# Shaping a nanobody against a YdhG-like protein

A tryptophan in a loop is the landmark of this site on a YdhG-like domain-containing protein from Gammaproteobacteria. The starting binder, a 119-residue nanobody, gathers its binding loops (CDR1, CDR2 and CDR3) around that side chain. All structures and binding effects here are computed, not measured.

Target sequence: MTSKKFNSVEDYLSSLDSKQGNTLRDVIDVILKNFPDLDCKLSWNVPQICRGSDYVFGVSALKNHLALAPWSAKVVEDFKARLESEGYIVKKNLFQIPNDWKIDEKLLTDLVTARIAELD

Starting nanobody: EVQLVESGGGLVQPGGSLRLSCAASGFTFDFDPMSWVRQAPGKGLEWVATILEFFGYIDYVDSVKGRFTISRDNAKKSLYLQMNSLRAEDTAVYYCARLSGDSHLIEYRGQGTLVTVSS

Backbone model:
Amino acid sequence: MTSKKFNSVEDYLSSLDSKQGNTLRDVIDVILKNFPDLDCKLSWNVPQICRGSDYVFGVSALKNHLALAPWSAKVVEDFKARLESEGYIVKKNLFQIPNDWKIDEKLLTDLVTARIAELD
Amino acid sequence: EVQLVESGGGLVQPGGSLRLSCAASGFTFDFDPMSWVRQAPGKGLEWVATILEFFGYIDYVDSVKGRFTISRDNAKKSLYLQMNSLRAEDTAVYYCARLSGDSHLIEYRGQGTLVTVSS
């Protein structure tokens, strides 16, 4: 089975079902708006939000859901109770959101803040 | 202290198989992307494969696609490379590595394990 390789964040997002692509673009846009020192690039074949060479937050689309990863198993563990109480499926390094997720700006901001605190 | 220790190398005939192992310590193995790189005699380092756990990302250099399989066991903090249908050109010292981003710059690597494919 041949995996497609993407050339850019826009190439990746455009390859997705429109609902998935729009949702991931909104996630990225909210994070970059609230953390203007971060940049988004394609790395490991998916969009990655970085501070210089440090990975902060990654997103990807899977068959039936989207994955959000704050690049820290500890951040995911610290947020696990909150995420599960709000109905998310939580894995060790990420949590899952629906393809048409209503953006929770406070959750995204809190996750990224926690990850940045680890880097500082 | 980050440590990566490779094992499983040896002498094998063309067409044969070997399974390389890498034991990791000194970092949160479950999260970090991990790679195999190799160095043939008298050559530079060549990236072979990378696995990134949290996106299910797996990729290989073209010359080994379909023959090599990278995998990991996070409970054992171990990385593996199953090498099938080996060829003489696969002869190299194989290193388990953590690379800096997608740039293939080596952040850490072990001492390596020698694979020799020869009749």

Numbering runs sequentially along each chain, without an antibody scheme, and every swap is in the binder. The landmark is target Trp44, which meets binder Pro33, Thr50, Leu52, Tyr57 and Asp102. Nearby, binder Phe31, Phe54 and Phe55 cover a surface around target Ala69, Trp71 and Asn93. Binder Asp30 and Asp59 form salt bridges with target Lys92 and Lys5, respectively.

## Around target Trp44

If Pro33Tyr and Phe54Glu are engineered into the binder, the target is predicted to find it a looser partner. Originally, Pro33 rests on target Trp44, and Phe54 on target Ala69, Trp71 and Asn93. The mutant has no reliable modelled pose. Crowding the tryptophan or burying a charge could each be responsible. The start remains the working design, the best so far, on which the next mutant is built.

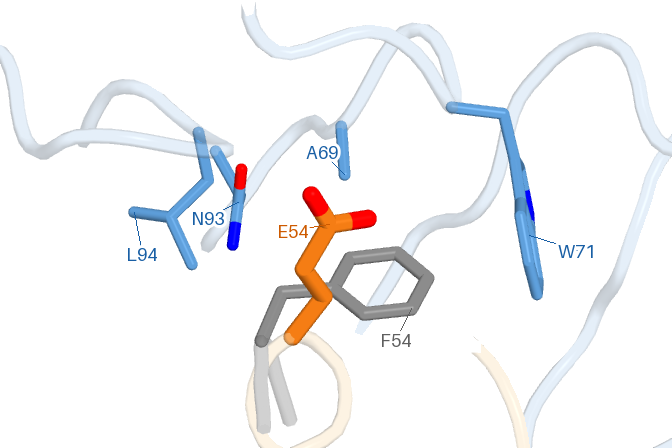
Phe54Glu, laid onto the earlier pose, with the old side chain gray, the new one orange and target Ala69, Trp71, Asn93 and Leu94 blue. Throughout, dashed lines are the polar contacts of just the one model drawn; a bond that most other predictions lack is treated as absent in the text.

The complex bearing Pro33Thr alone is likely looser than with the working design. The threonine cannot be placed with confidence, but proline's compact ring may both fit against target Trp44 and steady CDR1. Proline stays.

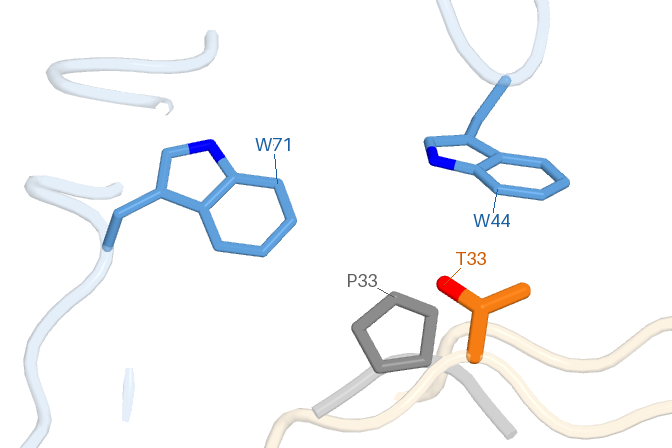
Pro33Thr beside target Trp44 and Trp71.

Asp59Trp with Asp102Thr yields a binder expected to grip less firmly. The swaps remove the acid that pairs with target Lys5 and the one that hydrogen-bonds to target Ser43. Without a dependable new pose, neither loss can be singled out, and both swaps are dropped.

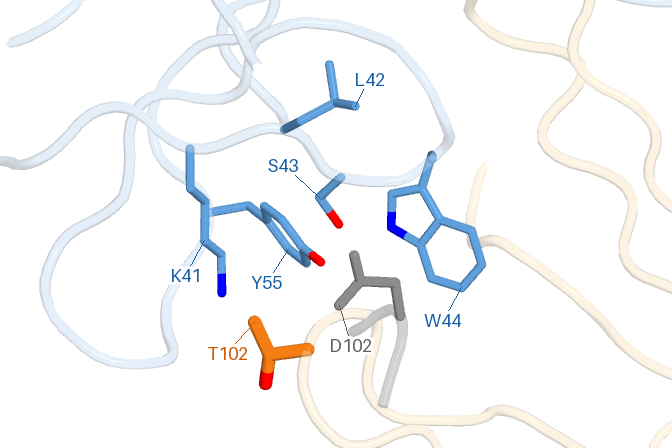
Asp102Thr, laid onto the earlier pose, near target Lys41, Ser43, Trp44 and Tyr55.

## The surface around target Ala69 and Trp71

Adding Phe54Trp should leave binding about the same. Tryptophan lies against target Ala69, Trp71 and Asn93 just as phenylalanine does, so the larger ring finds no new partner. The working design keeps Phe54.

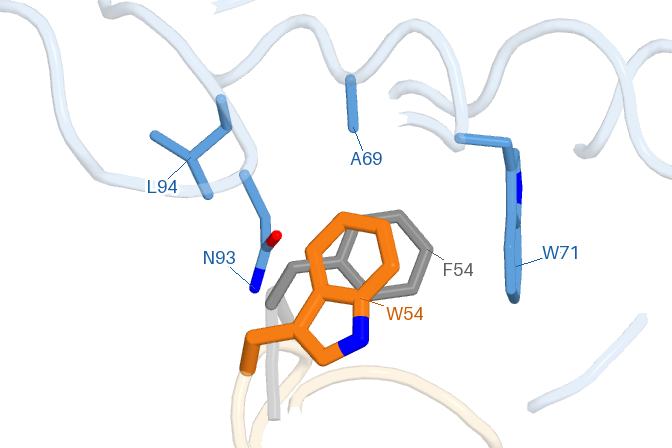
Phe54Trp with target Ala69, Trp71, Asn93 and Leu94.

With Phe31Leu and Phe54Ile, predicted affinity increases. Leu31 retains target Ser72 and Asn93 but leaves Trp71, while Ile54 retains only target Asn93. Packing on target Lys92, Ser60 and Ser43 also recedes, so the contacts do not explain the gain. Smaller aliphatic side chains may simply sit together more easily. Both swaps enter the working design.

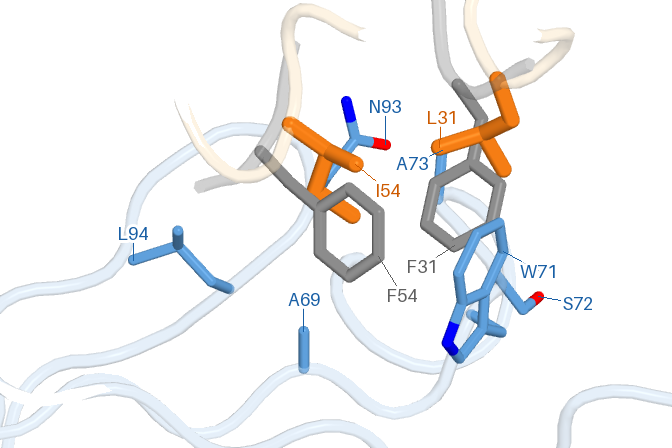
Phe31Leu and Phe54Ile near target Ala69, Trp71, Ser72 and Asn93.

The combination of Phe55Val, Asp102Asn and Leu105Thr is predicted to reduce affinity. In the working design, Phe55 spans target Val46, Gln48, Gly58, Ala69 and Trp71, Asp102 bonds to target Ser43, and Leu105 has no lasting partner. Valine probably covers less of that surface, though the mutant's pose is uncertain. It is set aside.

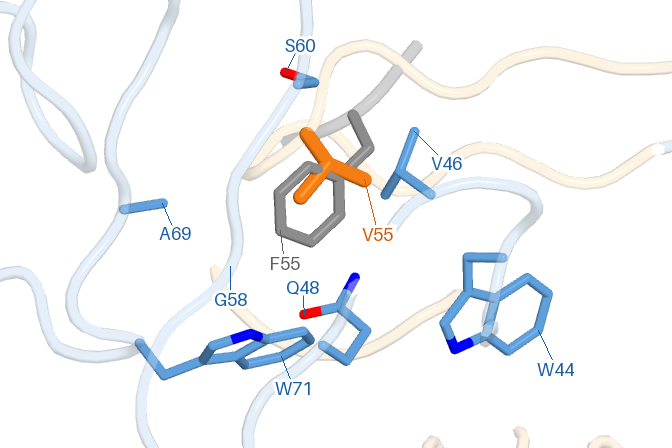
Phe55Val among target Trp44, Val46, Gln48, Ala69 and Trp71.

If Phe55Val comes with Ser100Gly and Glu107Ala, the target is expected to find the binder a much looser partner. Neither Ser100 nor Glu107 holds the target steadily, and no convincing pose emerges for the mutant. A more flexible CDR3 might compound the loss of the ring. None of these swaps is kept.

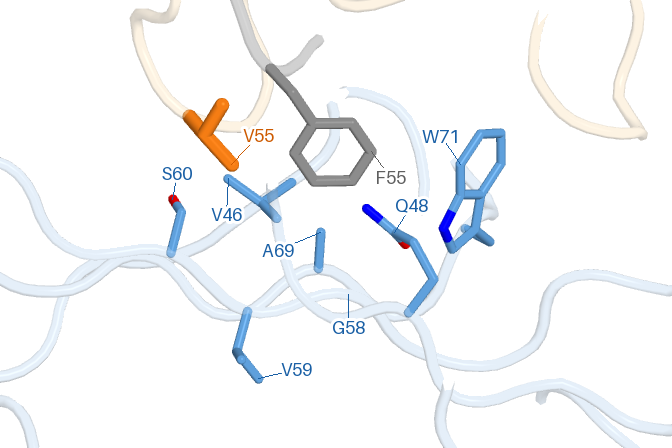
Phe55Val with target Val46, Gln48, Gly58, Ser60 and Trp71.

The modelled complex bearing Leu31Tyr is likely far looser. Leucine fits against target Ser72 and Asn93, whereas tyrosine's placement is unresolved. Since the starting phenylalanine is accommodated here, the trouble may be the added hydroxyl or the changed neighbor at binder position 54. Leucine stays.

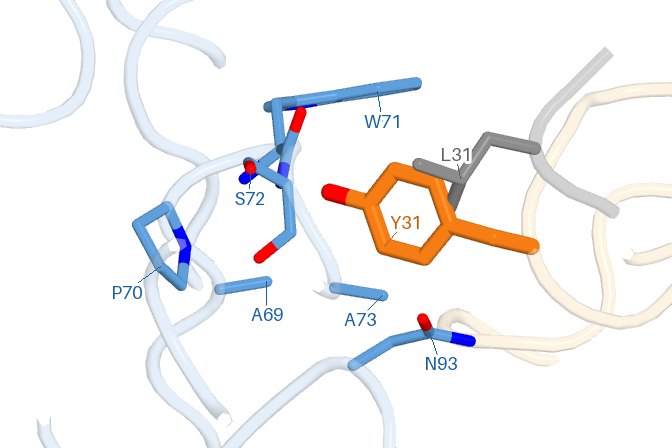
Leu31Tyr beside target Trp71, Ser72, Ala73 and Asn93.

## Where CDR2 and CDR3 meet the strands

Gly56Val yields a binder predicted to grip about as firmly as the working design. Neither glycine nor valine makes a persistent target contact, and a new touch between binder Ile58 and target Met1 brings no evident benefit. The swap is not carried forward.

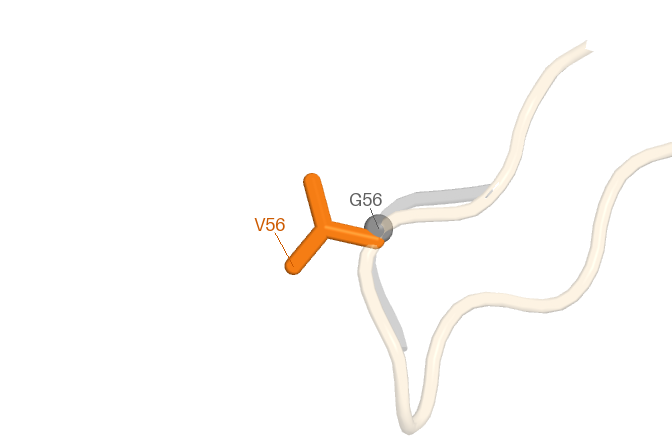
Gly56Val, with no target residue near enough to draw.

Adding Phe55Val, Gly101Leu and Asp102Asn together should, by prediction, make binding tighter. Val55 keeps only target Val46. Where Gly101 merely grazes target Trp44 and Tyr55, Leu101 makes backbone hydrogen bonds to them and nestles against both rings and target Trp71. Position 102 trades target Ser43 and Trp44 for Ser53, bonding to its backbone. Binder Ile54 also gains target Trp71, and binder His104 gains target Trp44.

Leucine suits such aromatic surroundings and may compensate for the smaller residue at 55, which would fit the earlier setbacks involving Val55. No mutant isolates it, however, so the credit belongs to the trio, which joins the working design.

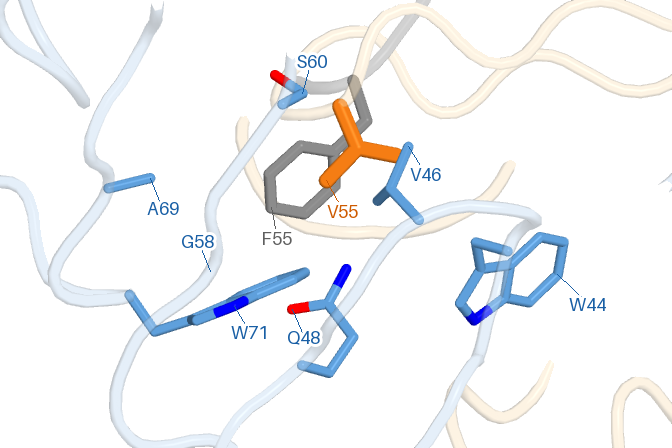
Phe55Val near target Trp44, Val46, Ala69 and Trp71.

With Gly56Phe, computed affinity increases. Glycine has no steady partner, but the phenyl ring reaches target Ser60, Leu62, Ala67 and Leu94, and binder Asp30 gains a hydrogen bond to target Asn93. Burying this mostly nonpolar patch is a plausible source of the gain. Phe56 is adopted.

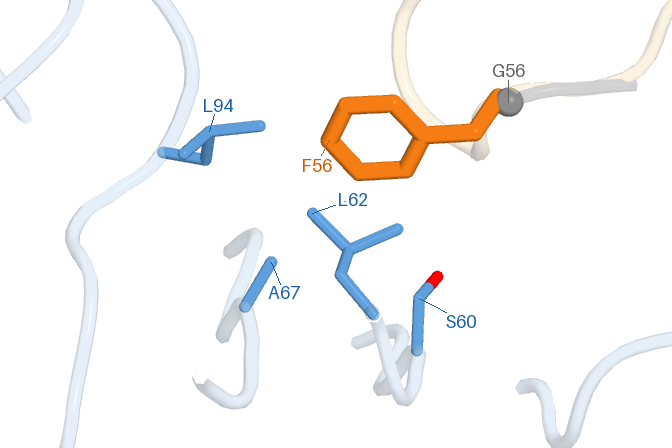
Gly56Phe with target Ser60, Leu62, Ala67 and Leu94.

Together, Ile54Ala, Phe56Val and Asn102His are predicted to reduce affinity sharply. Ile54 by now touches target Ala69, Trp71 and Asn93, of which alanine keeps only Trp71. Val56 reaches only target Leu62, and His102 brushes target Lys41 and Ser53 without the backbone bond. The interface thins in several places at once, so the blame cannot be divided. The mutant is discarded.

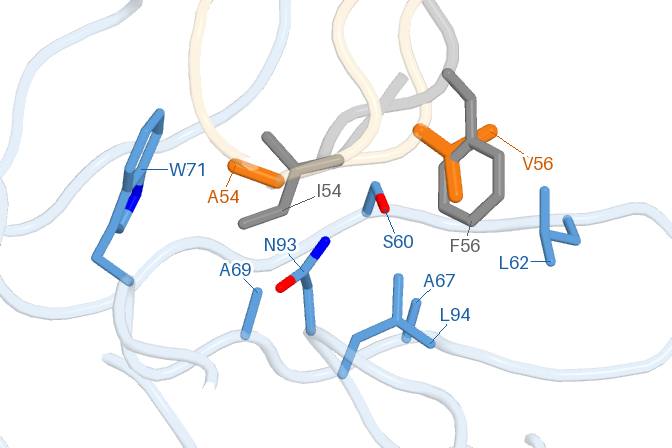
Phe56Val and Ile54Ala near target Leu62, Ala67, Ala69, Trp71 and Leu94.

## CDR1 and CDR3 beside the target's tryptophans

If Pro33Trp is introduced, the target is predicted to find the binder a far looser partner. No trustworthy pose replaces proline's fit against target Trp44. An indole may be too bulky, but the smaller threonine also fares poorly, suggesting that proline's particular shape matters. It is retained.

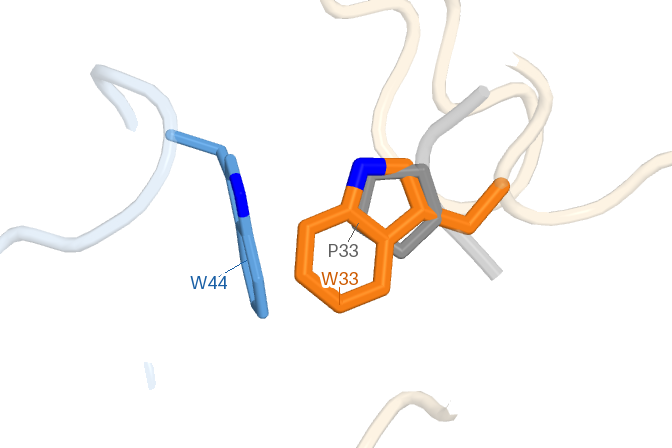
Pro33Trp next to target Trp44.

The complex bearing Leu31Glu, Ser100Arg and His104Arg is expected to be looser. Glu31 exchanges leucine's current packing on target Trp71 and Asn93 for hydrogen bonds to target Asn93 and the Ala73 backbone. Arg100 finds no steady partner, while Arg104 stays on target Trp44. Binder Asp30 loses its bond to target Asn93, and binder Leu101 its bond to target Tyr55. The new bonds may not repay these losses and the cost of stripping water from charges. The working design stands.

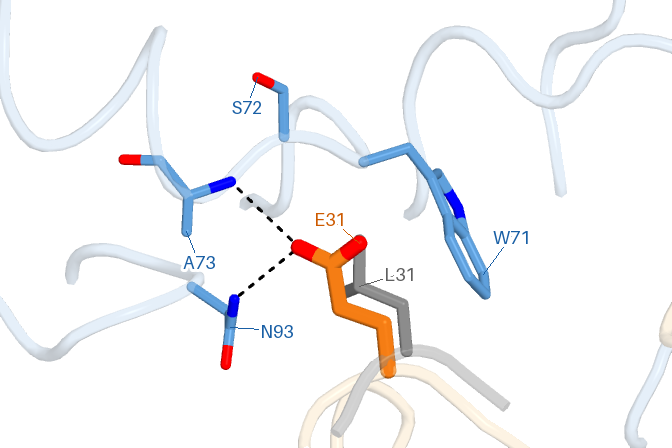
Leu31Glu with target Trp71, Ser72, Ala73 and Asn93.

Leu99Asp yields a binder modelled to grip much less firmly. Leucine only skims target Trp44, and aspartate makes no stable contact. Yet binder Leu101 slips off target Trp44, binder Phe56 off target Ser60, and binder Asp30 off target Asn93. Leu99 probably supports the binding loops in a way a charged residue cannot, and it stays.

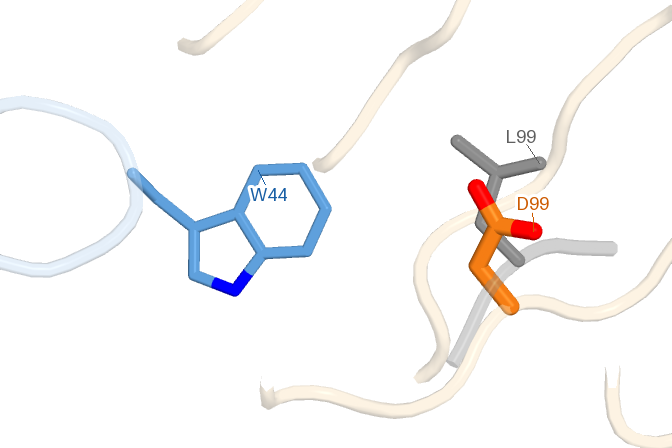
Leu99Asp near target Trp44.

## The tip of CDR2

Adding Ile54Trp is expected to make binding much weaker. The indole keeps target Ala69 and Trp71 but trades Asn93 for Gly58. Binder Phe56 loses target Ser60 and Ala67, and binder Asp30 loses its hydrogen bond. Tryptophan is tolerated here in the starting design, so the remodelled surroundings seem to have less room for it. Isoleucine remains.

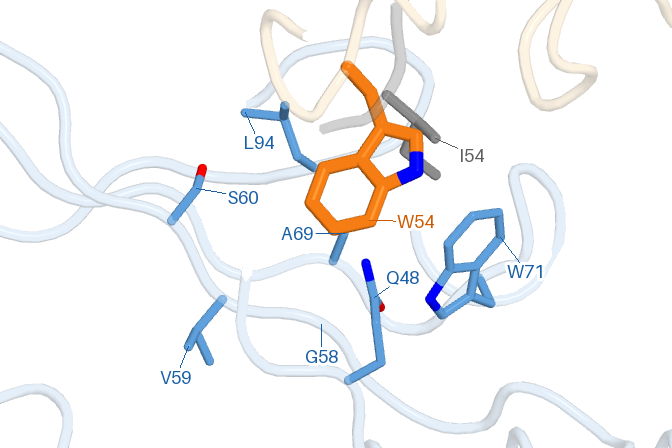
Ile54Trp among target Gly58, Ser60, Ala69 and Trp71.

With Val55Glu, predicted affinity falls steeply. Valine makes a nonpolar contact with target Val46, where a carboxylate would probably be buried without a partner. The mutant's pose is too uncertain to confirm this, and the swap is rejected.

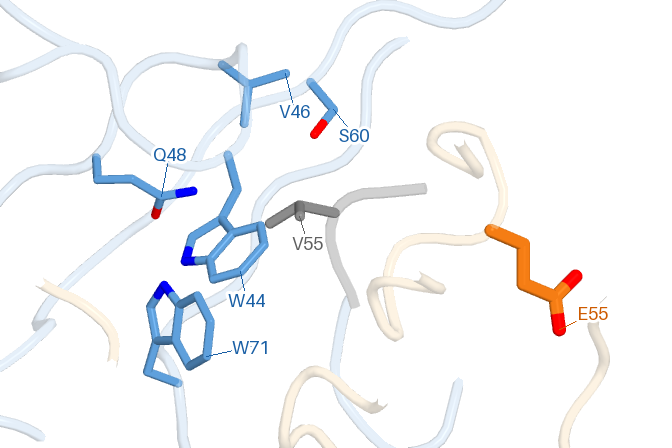
Val55Glu, laid onto the earlier pose, near target Trp44, Val46, Gln48 and Trp71.

Asp32Tyr with Phe56Gly is predicted to reduce affinity. Position 32 has no regular target contact in either form. Gly56 abandons the patch around target Leu62 and only grazes target Met1, and binder Asp30 again loses its hydrogen bond. This agrees with the earlier gain from Phe56, though Tyr32 may contribute. Neither swap is kept.

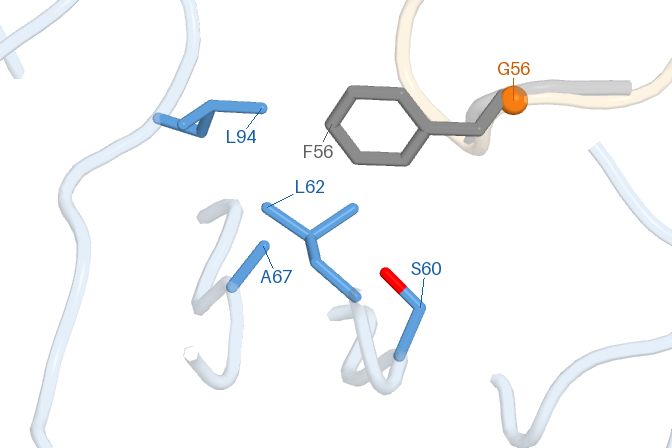
Phe56Gly with target Ser60, Leu62, Ala67 and Leu94.

## The whole interface

The best design overall carries Phe31Leu, Phe54Ile, Phe55Val, Gly56Phe, Gly101Leu and Asp102Asn. Its interface is modelled with confidence, and its predicted binding is far better than that of the start.

Final nanobody: EVQLVESGGGLVQPGGSLRLSCAASGFTFDLDPMSWVRQAPGKGLEWVATILEIVFYIDYVDSVKGRFTISRDNAKKSLYLQMNSLRAEDTAVYYCARLSLNSHLIEYRGQGTLVTVSS

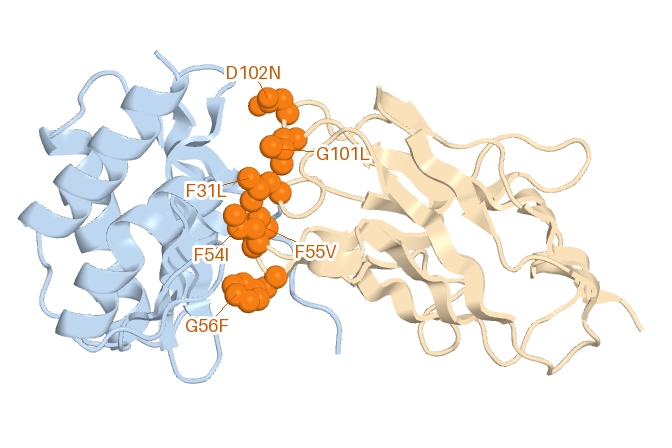
The final complex, with the target pale blue, the binder pale orange and side chains that differ from the start as orange spheres.

The predictions favor a binder that encloses target Trp44 with Pro33, Thr50, Leu52, Tyr57, Leu101 and His104, apparently supported by a nonpolar Leu99. They favor moderate aliphatic side chains at binder positions 31, 54 and 55, with Val55 succeeding only alongside Leu101 and Asn102, and a phenyl ring at 56 to reach target Leu62, Ala67 and Leu94. The preferred design also keeps acids at 30 and 59 facing the target's lysines, and Asn102 bonded to the backbone of target Ser53.

In this setting, the predictions argue against replacing binder Pro33, placing an acid at 55 or 99, or introducing tyrosine at 31 or tryptophan at 54. They favor added bulk where it reaches uncovered nonpolar surface without displacing its neighbors.